Antibody Fv designs against a four helix bundle protein from Gemmatimonadaceae bacterium

Target sequence: MADFKKLLVWQKAHATALDAHRIGGRIRGANHSTLRHQIIKSAMSVPANIVEGSGHQSAREFSRFLRMALNSTTELEYQILTAKDLRVLPESGSLTLLSQIIEVRKMIYGLMRYLSSRAAAGEKPENPRATRLN

Starting Fv, with heavy (HC) and light (LC) chains each numbered sequentially: VH: QVQLVQSGAEVKKPGSSVKVSCKASGYDFLNNPIHWVRQAPGQGLEWIGWILPIFGYTEYNEKFKGKATITADESTNTAYMELSSLRSEDTAVYYCARVDPGTHDTYWGQGTLVTVSS VL: DIQMTQSPSTLSASVGDRVTITCRSSQSLIDEFGDNLLEWYQQKPGKAPKLLIYKASNLQSGVPARFSGSGSGTEFTLTISSLQPDDFATYYCFQGRSHPYTFGQGTKVEVK

Predicted starting complex, target first:
Amino acid sequence: MADFKKLLVWQKAHATALDAHRIGGRIRGANHSTLRHQIIKSAMSVPANIVEGSGHQSAREFSRFLRMALNSTTELEYQILTAKDLRVLPESGSLTLLSQIIEVRKMIYGLMRYLSSRAAAGEKPENPRATRLN
Amino acid sequence: QVQLVQSGAEVKKPGSSVKVSCKASGYDFLNNPIHWVRQAPGQGLEWIGWILPIFGYTEYNEKFKGKATITADESTNTAYMELSSLRSEDTAVYYCARVDPGTHDTYWGQGTLVTVSS
Amino acid sequence: DIQMTQSPSTLSASVGDRVTITCRSSQSLIDEFGDNLLEWYQQKPGKAPKLLIYKASNLQSGVPARFSGSGSGTEFTLTISSLQPDDFATYYCFQGRSHPYTFGQGTKVEVK
């Protein structure tokens, strides 16, 4: 297996997960503990899917896990916006996490462009879920 | 600065093989795909394939499967393309090119002329 | 395979002219994220290609603002608003939507 620690997209996703743990811990109110845990879980799912994909020997399988990581960035974005709108996460922390998510998302998109095996399928594009919100 | 330096021009006989090198510097070789593109004399550009060096993943244009073999060596930051069973129609300039998946920055090697003649 | 067809094949122009090059693809170049995976390259004799435009309309860093790209789906245009002496070259469109990746046949822009 390739060493995922050398993979730049993993390094950026891992840093985002650590920052989400640090910043998400600032969510106040006992009635918001579920949202805090959801933010941390979604943020950690991004690098986890990248690591899982890196264990495969095919570009097609890696691309599949990158799509799962991409979907997790969308869930995380929603949760951060929710925390910001509920005023349970500081604005600066929210903006920092959103900026990191956008960077990670751009890197995932760039790699998926190369790894998608569209030539063999000749398929029409499907409507991507939350990725259309760029 | 980002640089891709290719090996020098080659003159080969039909039926032989050639291995073109593309040495990368000034960027993260492992995390950036390298493409190979050819241009026959007076002709347009034709995509051969790519490699992602960190995993060794390759994708080939079907036209070049069995003709081209793309590899990468992390220890020297060098990509290779080997062409086998050379024919006169394989005479072309062969380019390597790097694309950053996130920023779309692209850089091209200077090209390697491979001439196949009897 | 996605065929890429450029028009015209050759274009004679003078410094200061507005130049328009068209590229048509046999299939939509819009990916599952809504991006048009179409690039424009410039190539001068004896030199490697240089990227001008990515994702149909985004100007690459360091490329003069006189270059612009437009279009979506299957029809795309490269425009040079005021041709400069440095712009006499061959231009290629390229699709990165589906393997095998393919180039247009090229458009040579030459001195009138």

All structures and effects on binding described here are computed predictions, not experimental measurements.

The first step, LC E32L, ranks far lower than the parent, which is the leading design at any given step and here the starting Fv. LC Glu32, in CDR-L1, only grazes target Pro125, yet with leucine the complex cannot be modelled reliably. So faint a contact does not explain the drop, although losing a charge beside an arginine-bearing surface may matter.

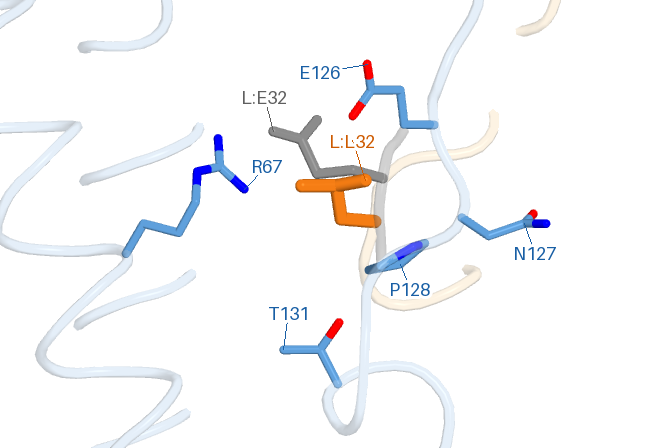
LC E32L overlaid on the parent's pose near target Arg67 and Glu126, with the old side chain gray, the new one orange and target residues blue. Each close-up shows one of several predicted models, with close polar atoms joined by dashes; the description keeps to bonds found in a majority of the models.

HC D28F/F55S also ranks far lower and yields no dependable pose. HC Asp28, in CDR-H1, merely brushes target Leu8, whereas HC Phe55, in CDR-H2, rests against target Ala2, Leu7, Ser54 and Phe62. Serine is too small to cover that largely nonpolar patch, a plausible cause, though the two replacements are not tested apart.

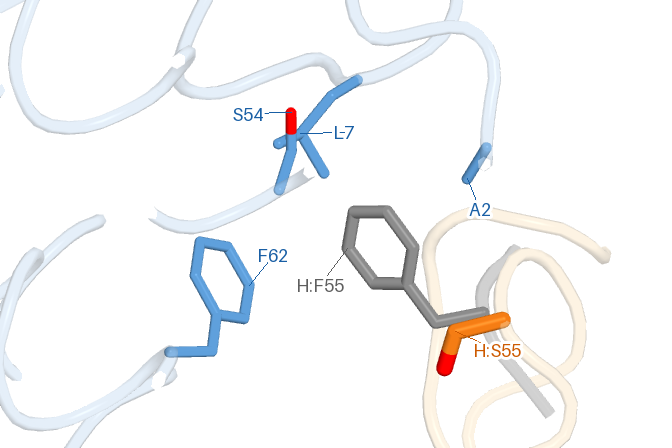
HC F55S overlaid on the parent's pose, with target Ala2, Leu7, Ser54 and Phe62.

With HC N31I/P33L and LC L37W/F94E, the design ranks far below the parent, and its placement is uncertain. HC Asn31 hydrogen bonds to the backbone of target Lys6 and Leu8, which an isoleucine side chain cannot do. HC Pro33 lies against target Tyr114 and LC Leu37 against target Arg113. LC Phe94 has no lasting target contact, but a charge there could disturb the Fv itself. Any of these could be responsible.

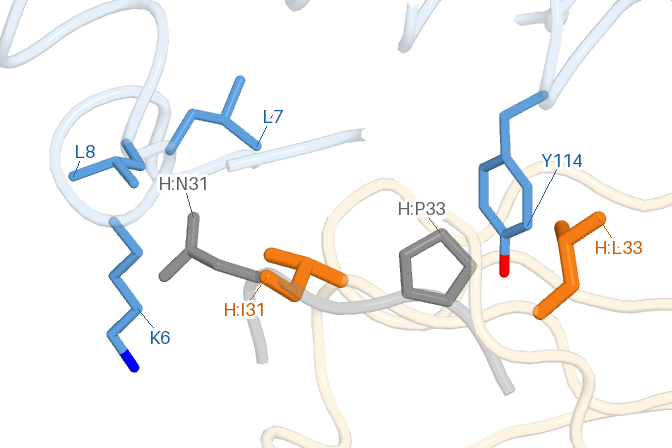
HC N31I/P33L with target Lys6, Leu7, Leu8 and Tyr114.

Combining HC Y57D with LC F33Y/L37F/Y101W gives a far lower rank, again without a credible pose. HC Tyr57, in CDR-H2, hydrogen bonds to the backbone of target His56 and packs against target Ser58, Ala59, Phe62 and Leu115, a surface that a short, charged aspartate probably suits poorly. The LC replacements also enlarge side chains touching target Tyr109, Arg113 and Tyr114, respectively, so the cause is unresolved.

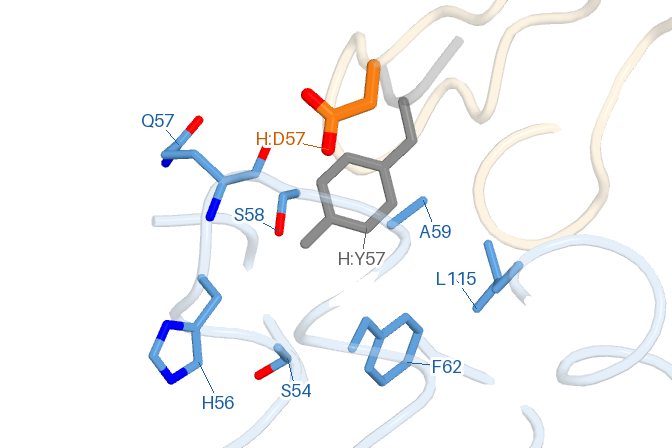
HC Y57D overlaid on the parent's pose, with target His56, Ala59, Phe62 and Leu115.

Next, HC F55T/V99I with LC E32M/F33T ranks far lower, and no binding mode is predicted with confidence. The threonines remove the ring of HC Phe55 from the patch around target Leu7 and that of LC Phe33 from target Tyr109. HC Val99 only skims target Tyr114. LC Glu32 again loses its charge, which echoes the first step without isolating the effect.

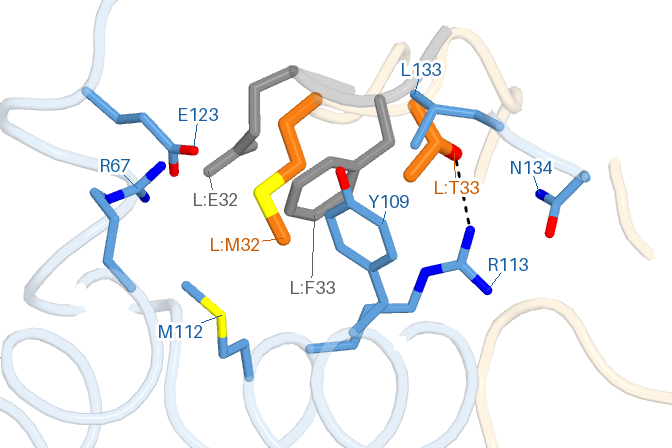
LC E32M/F33T with target Arg67, Tyr109, Met112 and Arg113.

On its own, HC Y57V ranks far lower and leaves the pose undetermined. Valine is nonpolar, but it lacks both the hydrogen bonding group of tyrosine and the reach of its ring toward target Ala59, Phe62 and Leu115. A small hydrophobic residue appears to be insufficient here.

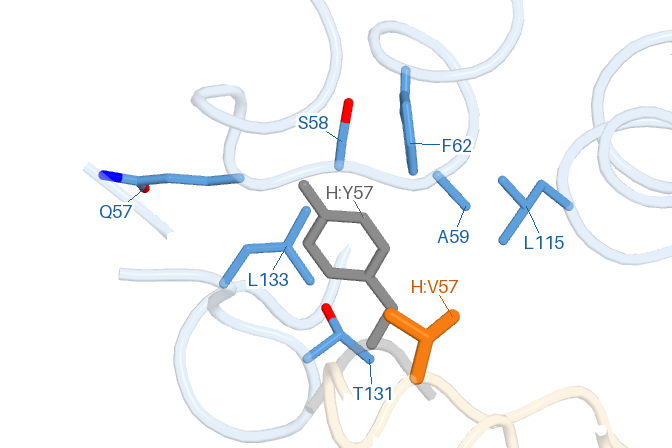
HC Y57V with target Ser58, Ala59, Phe62 and Leu115.

LC F33N ranks about level with the parent, which is retained. Asparagine sits against target Tyr109 as phenylalanine does, suggesting that this CDR-L1 contact does not depend on an aromatic ring.

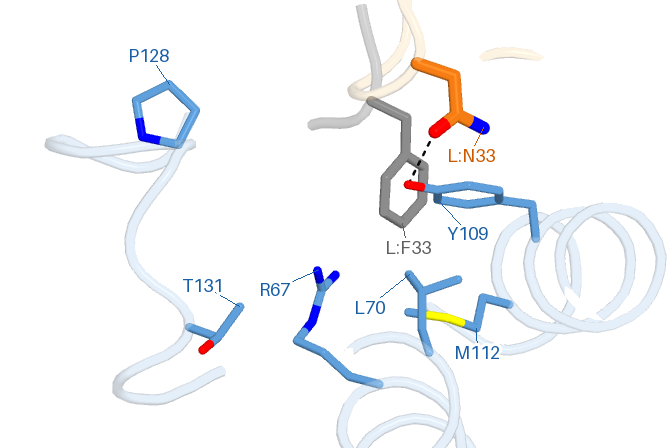
LC F33N with target Arg67, Leu70, Tyr109 and Met112.

LC S98Y ranks higher and becomes the parent. In CDR-L3, serine makes no persistent target contact, while the longer tyrosine just reaches target Arg118, Ala119 and Ala120, in the loop following a helix. The pose shifts, and LC Asp35 gains a salt bridge to target Arg113, although LC Lys55 also comes near that like charge. Since the tyrosine's own contact is light, the benefit may come partly from the repositioning.

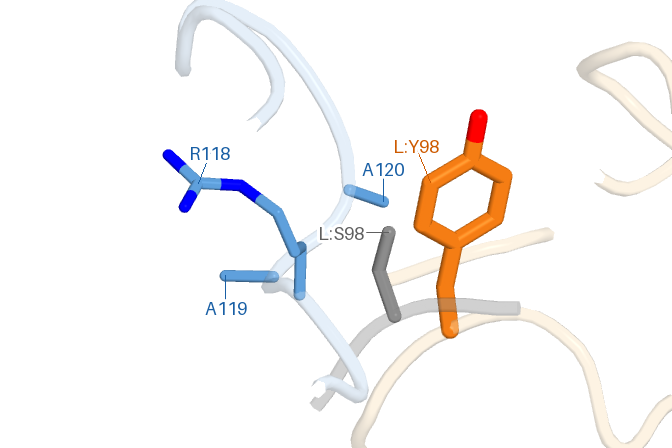
LC S98Y with target Arg118, Ala119 and Ala120.

Against this new parent, HC L30S/Y57D ranks far lower, with no trustworthy model of the complex. Serine shortens the CDR-H1 side chain that leans on target Lys6, and aspartate removes the ring lying on target Ser58, Ala59 and Leu115. The result for valine makes HC position 57 the likelier cause.

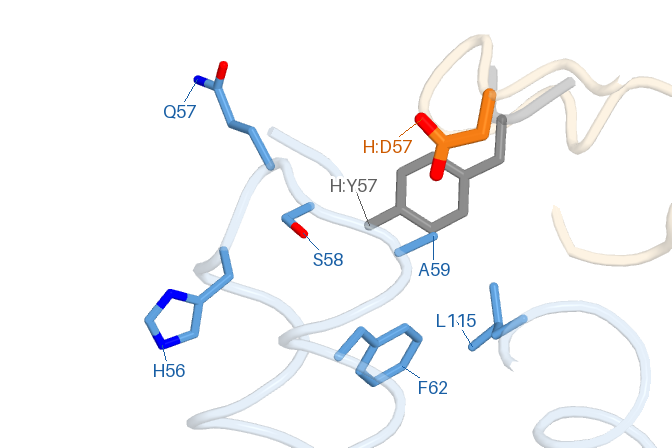
HC Y57D overlaid on the parent's pose, with target Ser58, Ala59 and Leu115.

A far lower rank likewise follows HC L30V/Y57T with LC L37Y/Y98W, for which the prediction settles on no clear pose. The HC side chains facing target Lys6 and Leu115 shrink, while the LC side chains facing target Arg113 and the Arg118 loop grow. Loss of the ring at HC position 57 fits the earlier pattern, but the other replacements may contribute.

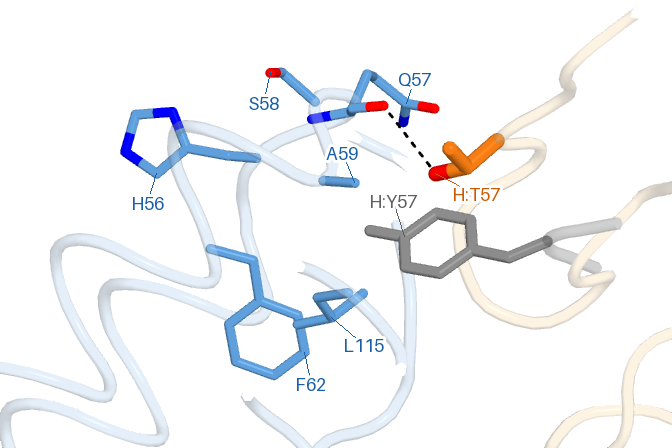
HC Y57T with target Ser58, Ala59, Phe62 and Leu115.

HC P33I with LC L37D ranks above the parent and is carried forward. HC Ile33 preserves the packing on target Tyr114. In CDR-L1, where leucine simply lay against target Arg113, aspartate forms a salt bridge, and LC Asp35 gives up its own bridge to that arginine. Elsewhere, HC Pro101 gains contact with target Leu111, and LC Gln27 touches target Ala121 and hydrogen bonds to its backbone. Charge pairing is an appealing explanation, but neither replacement can be credited alone.

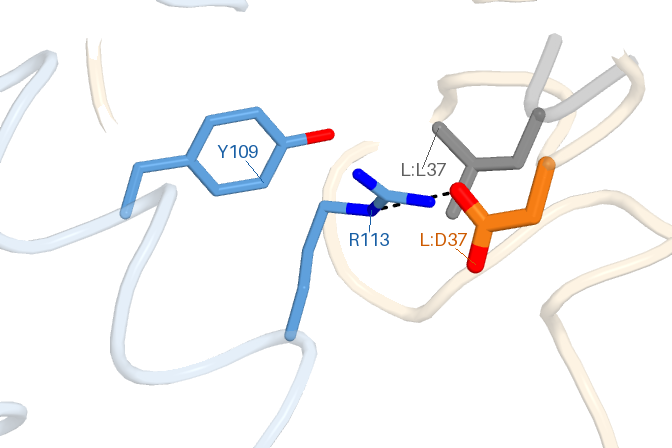
LC L37D with target Tyr109 and Arg113.

The pairing of HC F55K with LC H99R ranks far lower, and the Fv can no longer be placed reliably. Lysine replaces the ring lying on target Leu7 and Phe62. LC His99, in CDR-L3, now rests on target Arg118, so an arginine there would bring positive charges together. Either change could account for the drop.

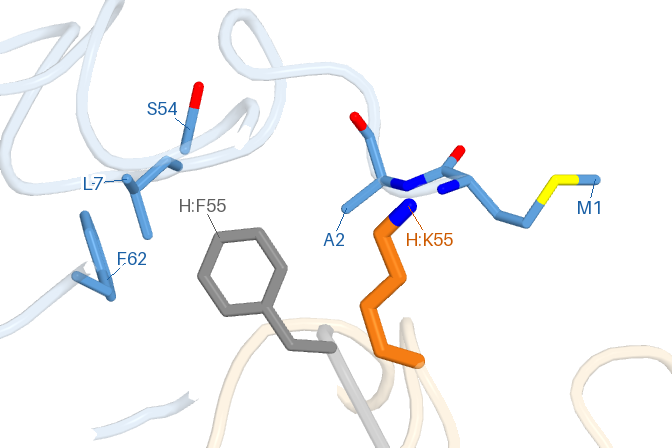
HC F55K overlaid on the parent's pose, with target Ala2, Leu7, Ser54 and Phe62.

HC Y57F/T103F ranks lower, though a pose is still predicted. HC Phe57 keeps the contacts with target Ser58, Ala59 and Phe62 and trades Leu115 for Gln57. HC position 103, in CDR-H3, has no stable target contact before or after. As the pose shifts, HC Val99 meets target Tyr114, but HC His35 loses its hydrogen bond and HC Pro101 its packing to that residue, and HC Leu30 leaves target Lys6. HC Glu62 and LC Asp1 also approach target Glu126 and Glu123, respectively. The altered grip on Tyr114 and these like charges may explain the decline.

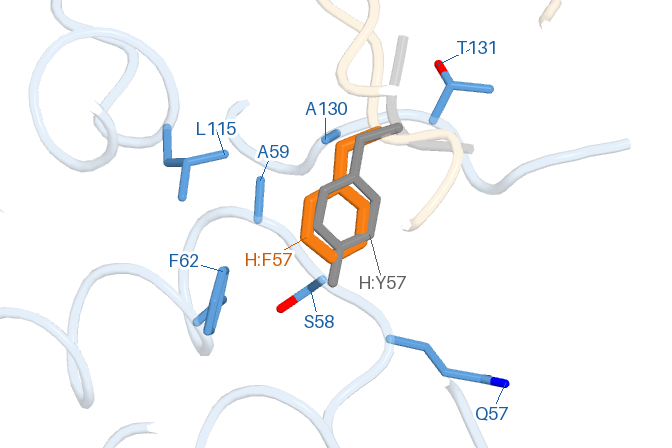
HC Y57F with target Gln57, Ser58, Ala59, Phe62 and Leu115.

With HC I54V/F55K/Y57F and LC F33Y, the design ranks higher and takes over as the parent. HC Val54 maintains the contacts of isoleucine with target Lys6 and Leu7. HC Lys55 gives up target Ala2 and Phe62, but still lies along Leu7 and hydrogen bonds to the backbone of Ser54. HC Phe57 covers target Gln57, Ser58, Ala59 and Leu115. LC Tyr33 keeps the parent's packing on target Leu70 and Tyr109 and adds a hydrogen bond to Arg67.

The pose moves, separating HC Leu30 from target Lys6 and giving LC Asp1 a backbone hydrogen bond to target Glu123, despite their like charges. No single replacement can claim the gain. HC F55K, HC Y57F and LC F33Y each appear in lower-ranking designs above, so those results probably reflect the accompanying replacements or the context.

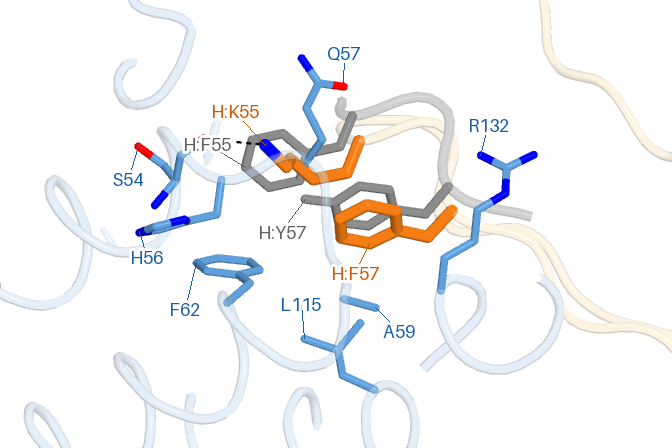
HC F55K/Y57F with target Ser54, Gln57, Ala59, Phe62 and Leu115.

HC W50M/L52M/T58Y with LC K55N ranks far lower despite retaining a pose. In CDR-H2, Met50 still touches target Tyr114 but lacks the broad face of tryptophan, Met52 presses more closely on target Leu111, and Tyr58 newly grazes the target's tail from Ala130 to Leu133. LC position 55 exchanges a faint contact with target Tyr109 for one with Arg113.

In the shifted pose, LC Asp31 forms a salt bridge with target Arg113, and HC Lys55 leaves target Leu7 for Phe62 and the His56 backbone. The hydrogen bonds from HC His35 to target Tyr114 and from LC Asp1 to target Glu123 disappear. As with HC Y57F/T103F, disturbance around Tyr114 may outweigh the new contacts.

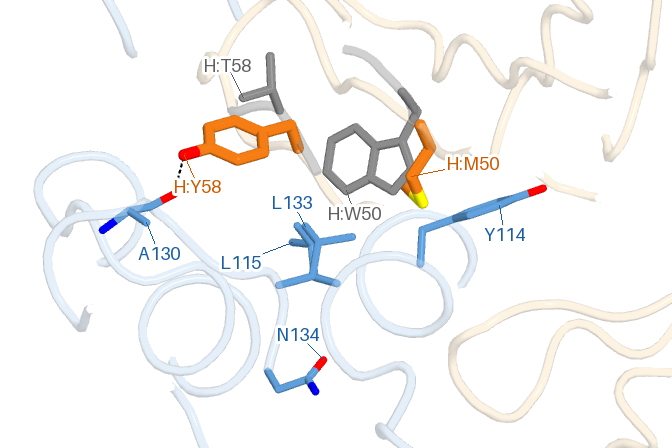
HC W50M/T58Y with target Tyr114, Leu115, Ala130 and Leu133.

HC G102L with LC Y33R ranks far below the parent and produces no convincing pose. HC Gly102, in CDR-H3, lightly touches target Lys106 and Met107, where leucine may crowd the helix or strain the antibody loop. LC Arg33 would put a positive charge next to target Arg67, the tyrosine's hydrogen bond partner. These possibilities cannot be separated.

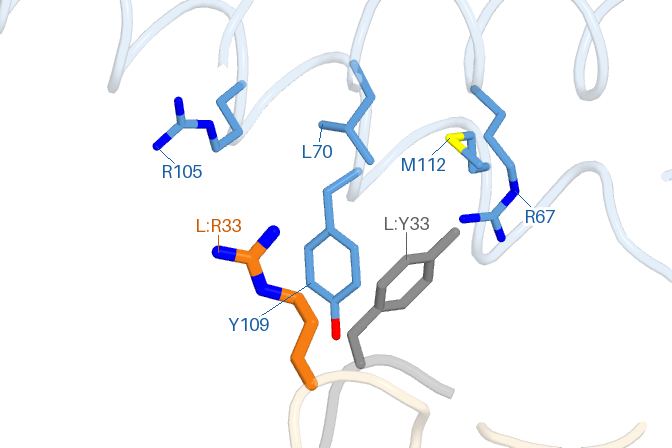
LC Y33R overlaid on the parent's pose, with target Arg67, Leu70 and Tyr109.

The best design overall carries HC P33I/I54V/F55K/Y57F and LC F33Y/L37D/S98Y. It ranks far higher than the starting Fv, and its interface is predicted with confidence.

Final sequence: VH: QVQLVQSGAEVKKPGSSVKVSCKASGYDFLNNIIHWVRQAPGQGLEWIGWILPVKGFTEYNEKFKGKATITADESTNTAYMELSSLRSEDTAVYYCARVDPGTHDTYWGQGTLVTVSS VL: DIQMTQSPSTLSASVGDRVTITCRSSQSLIDEYGDNDLEWYQQKPGKAPKLLIYKASNLQSGVPARFSGSGSGTEFTLTISSLQPDDFATYYCFQGRYHPYTFGQGTKVEVK

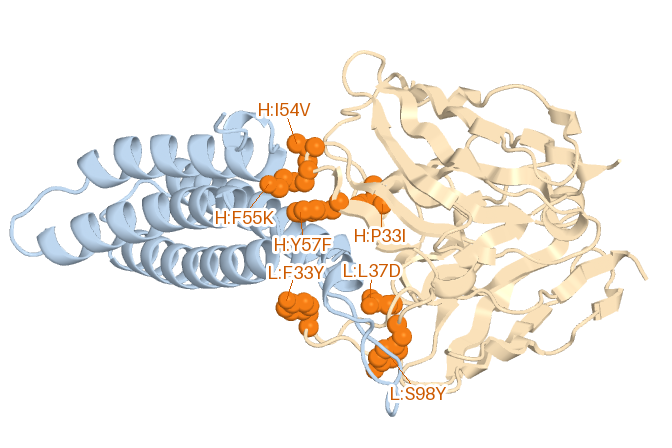
The whole final complex, with the target pale blue, the binder pale orange and side chains that differ from the start as orange spheres.

The predictions favor a binder that surrounds target Tyr114, here with packing from HC Ile33, Trp50 and Pro101 and a hydrogen bond from HC His35. They favor an aromatic ring at HC position 57, over target Ala59 and Leu115, and a long side chain at HC position 55, either phenylalanine or lysine in a suitable context, against target Leu7. Nearby, HC Asn31 bonds to the backbone of target Lys6 and Leu8, and HC Glu74 pairs with Lys6.

On the LC side, the models favor acidic and hydrogen bonding groups facing the target's arginines. In the final design, LC Asp37 pairs with target Arg113, LC Glu32 pairs with target Arg67 and Arg118, and LC Tyr33 bonds to Arg67, while LC Tyr98 packs along target Arg118 to Ala120. The predictions argue against a small residue at HC position 57 or a nonpolar one at LC position 32. With less certainty, because these changes come only in combinations, they also disfavor short side chains at HC position 55, arginine at LC position 33 or 99, and replacements that loosen the contacts around target Tyr114.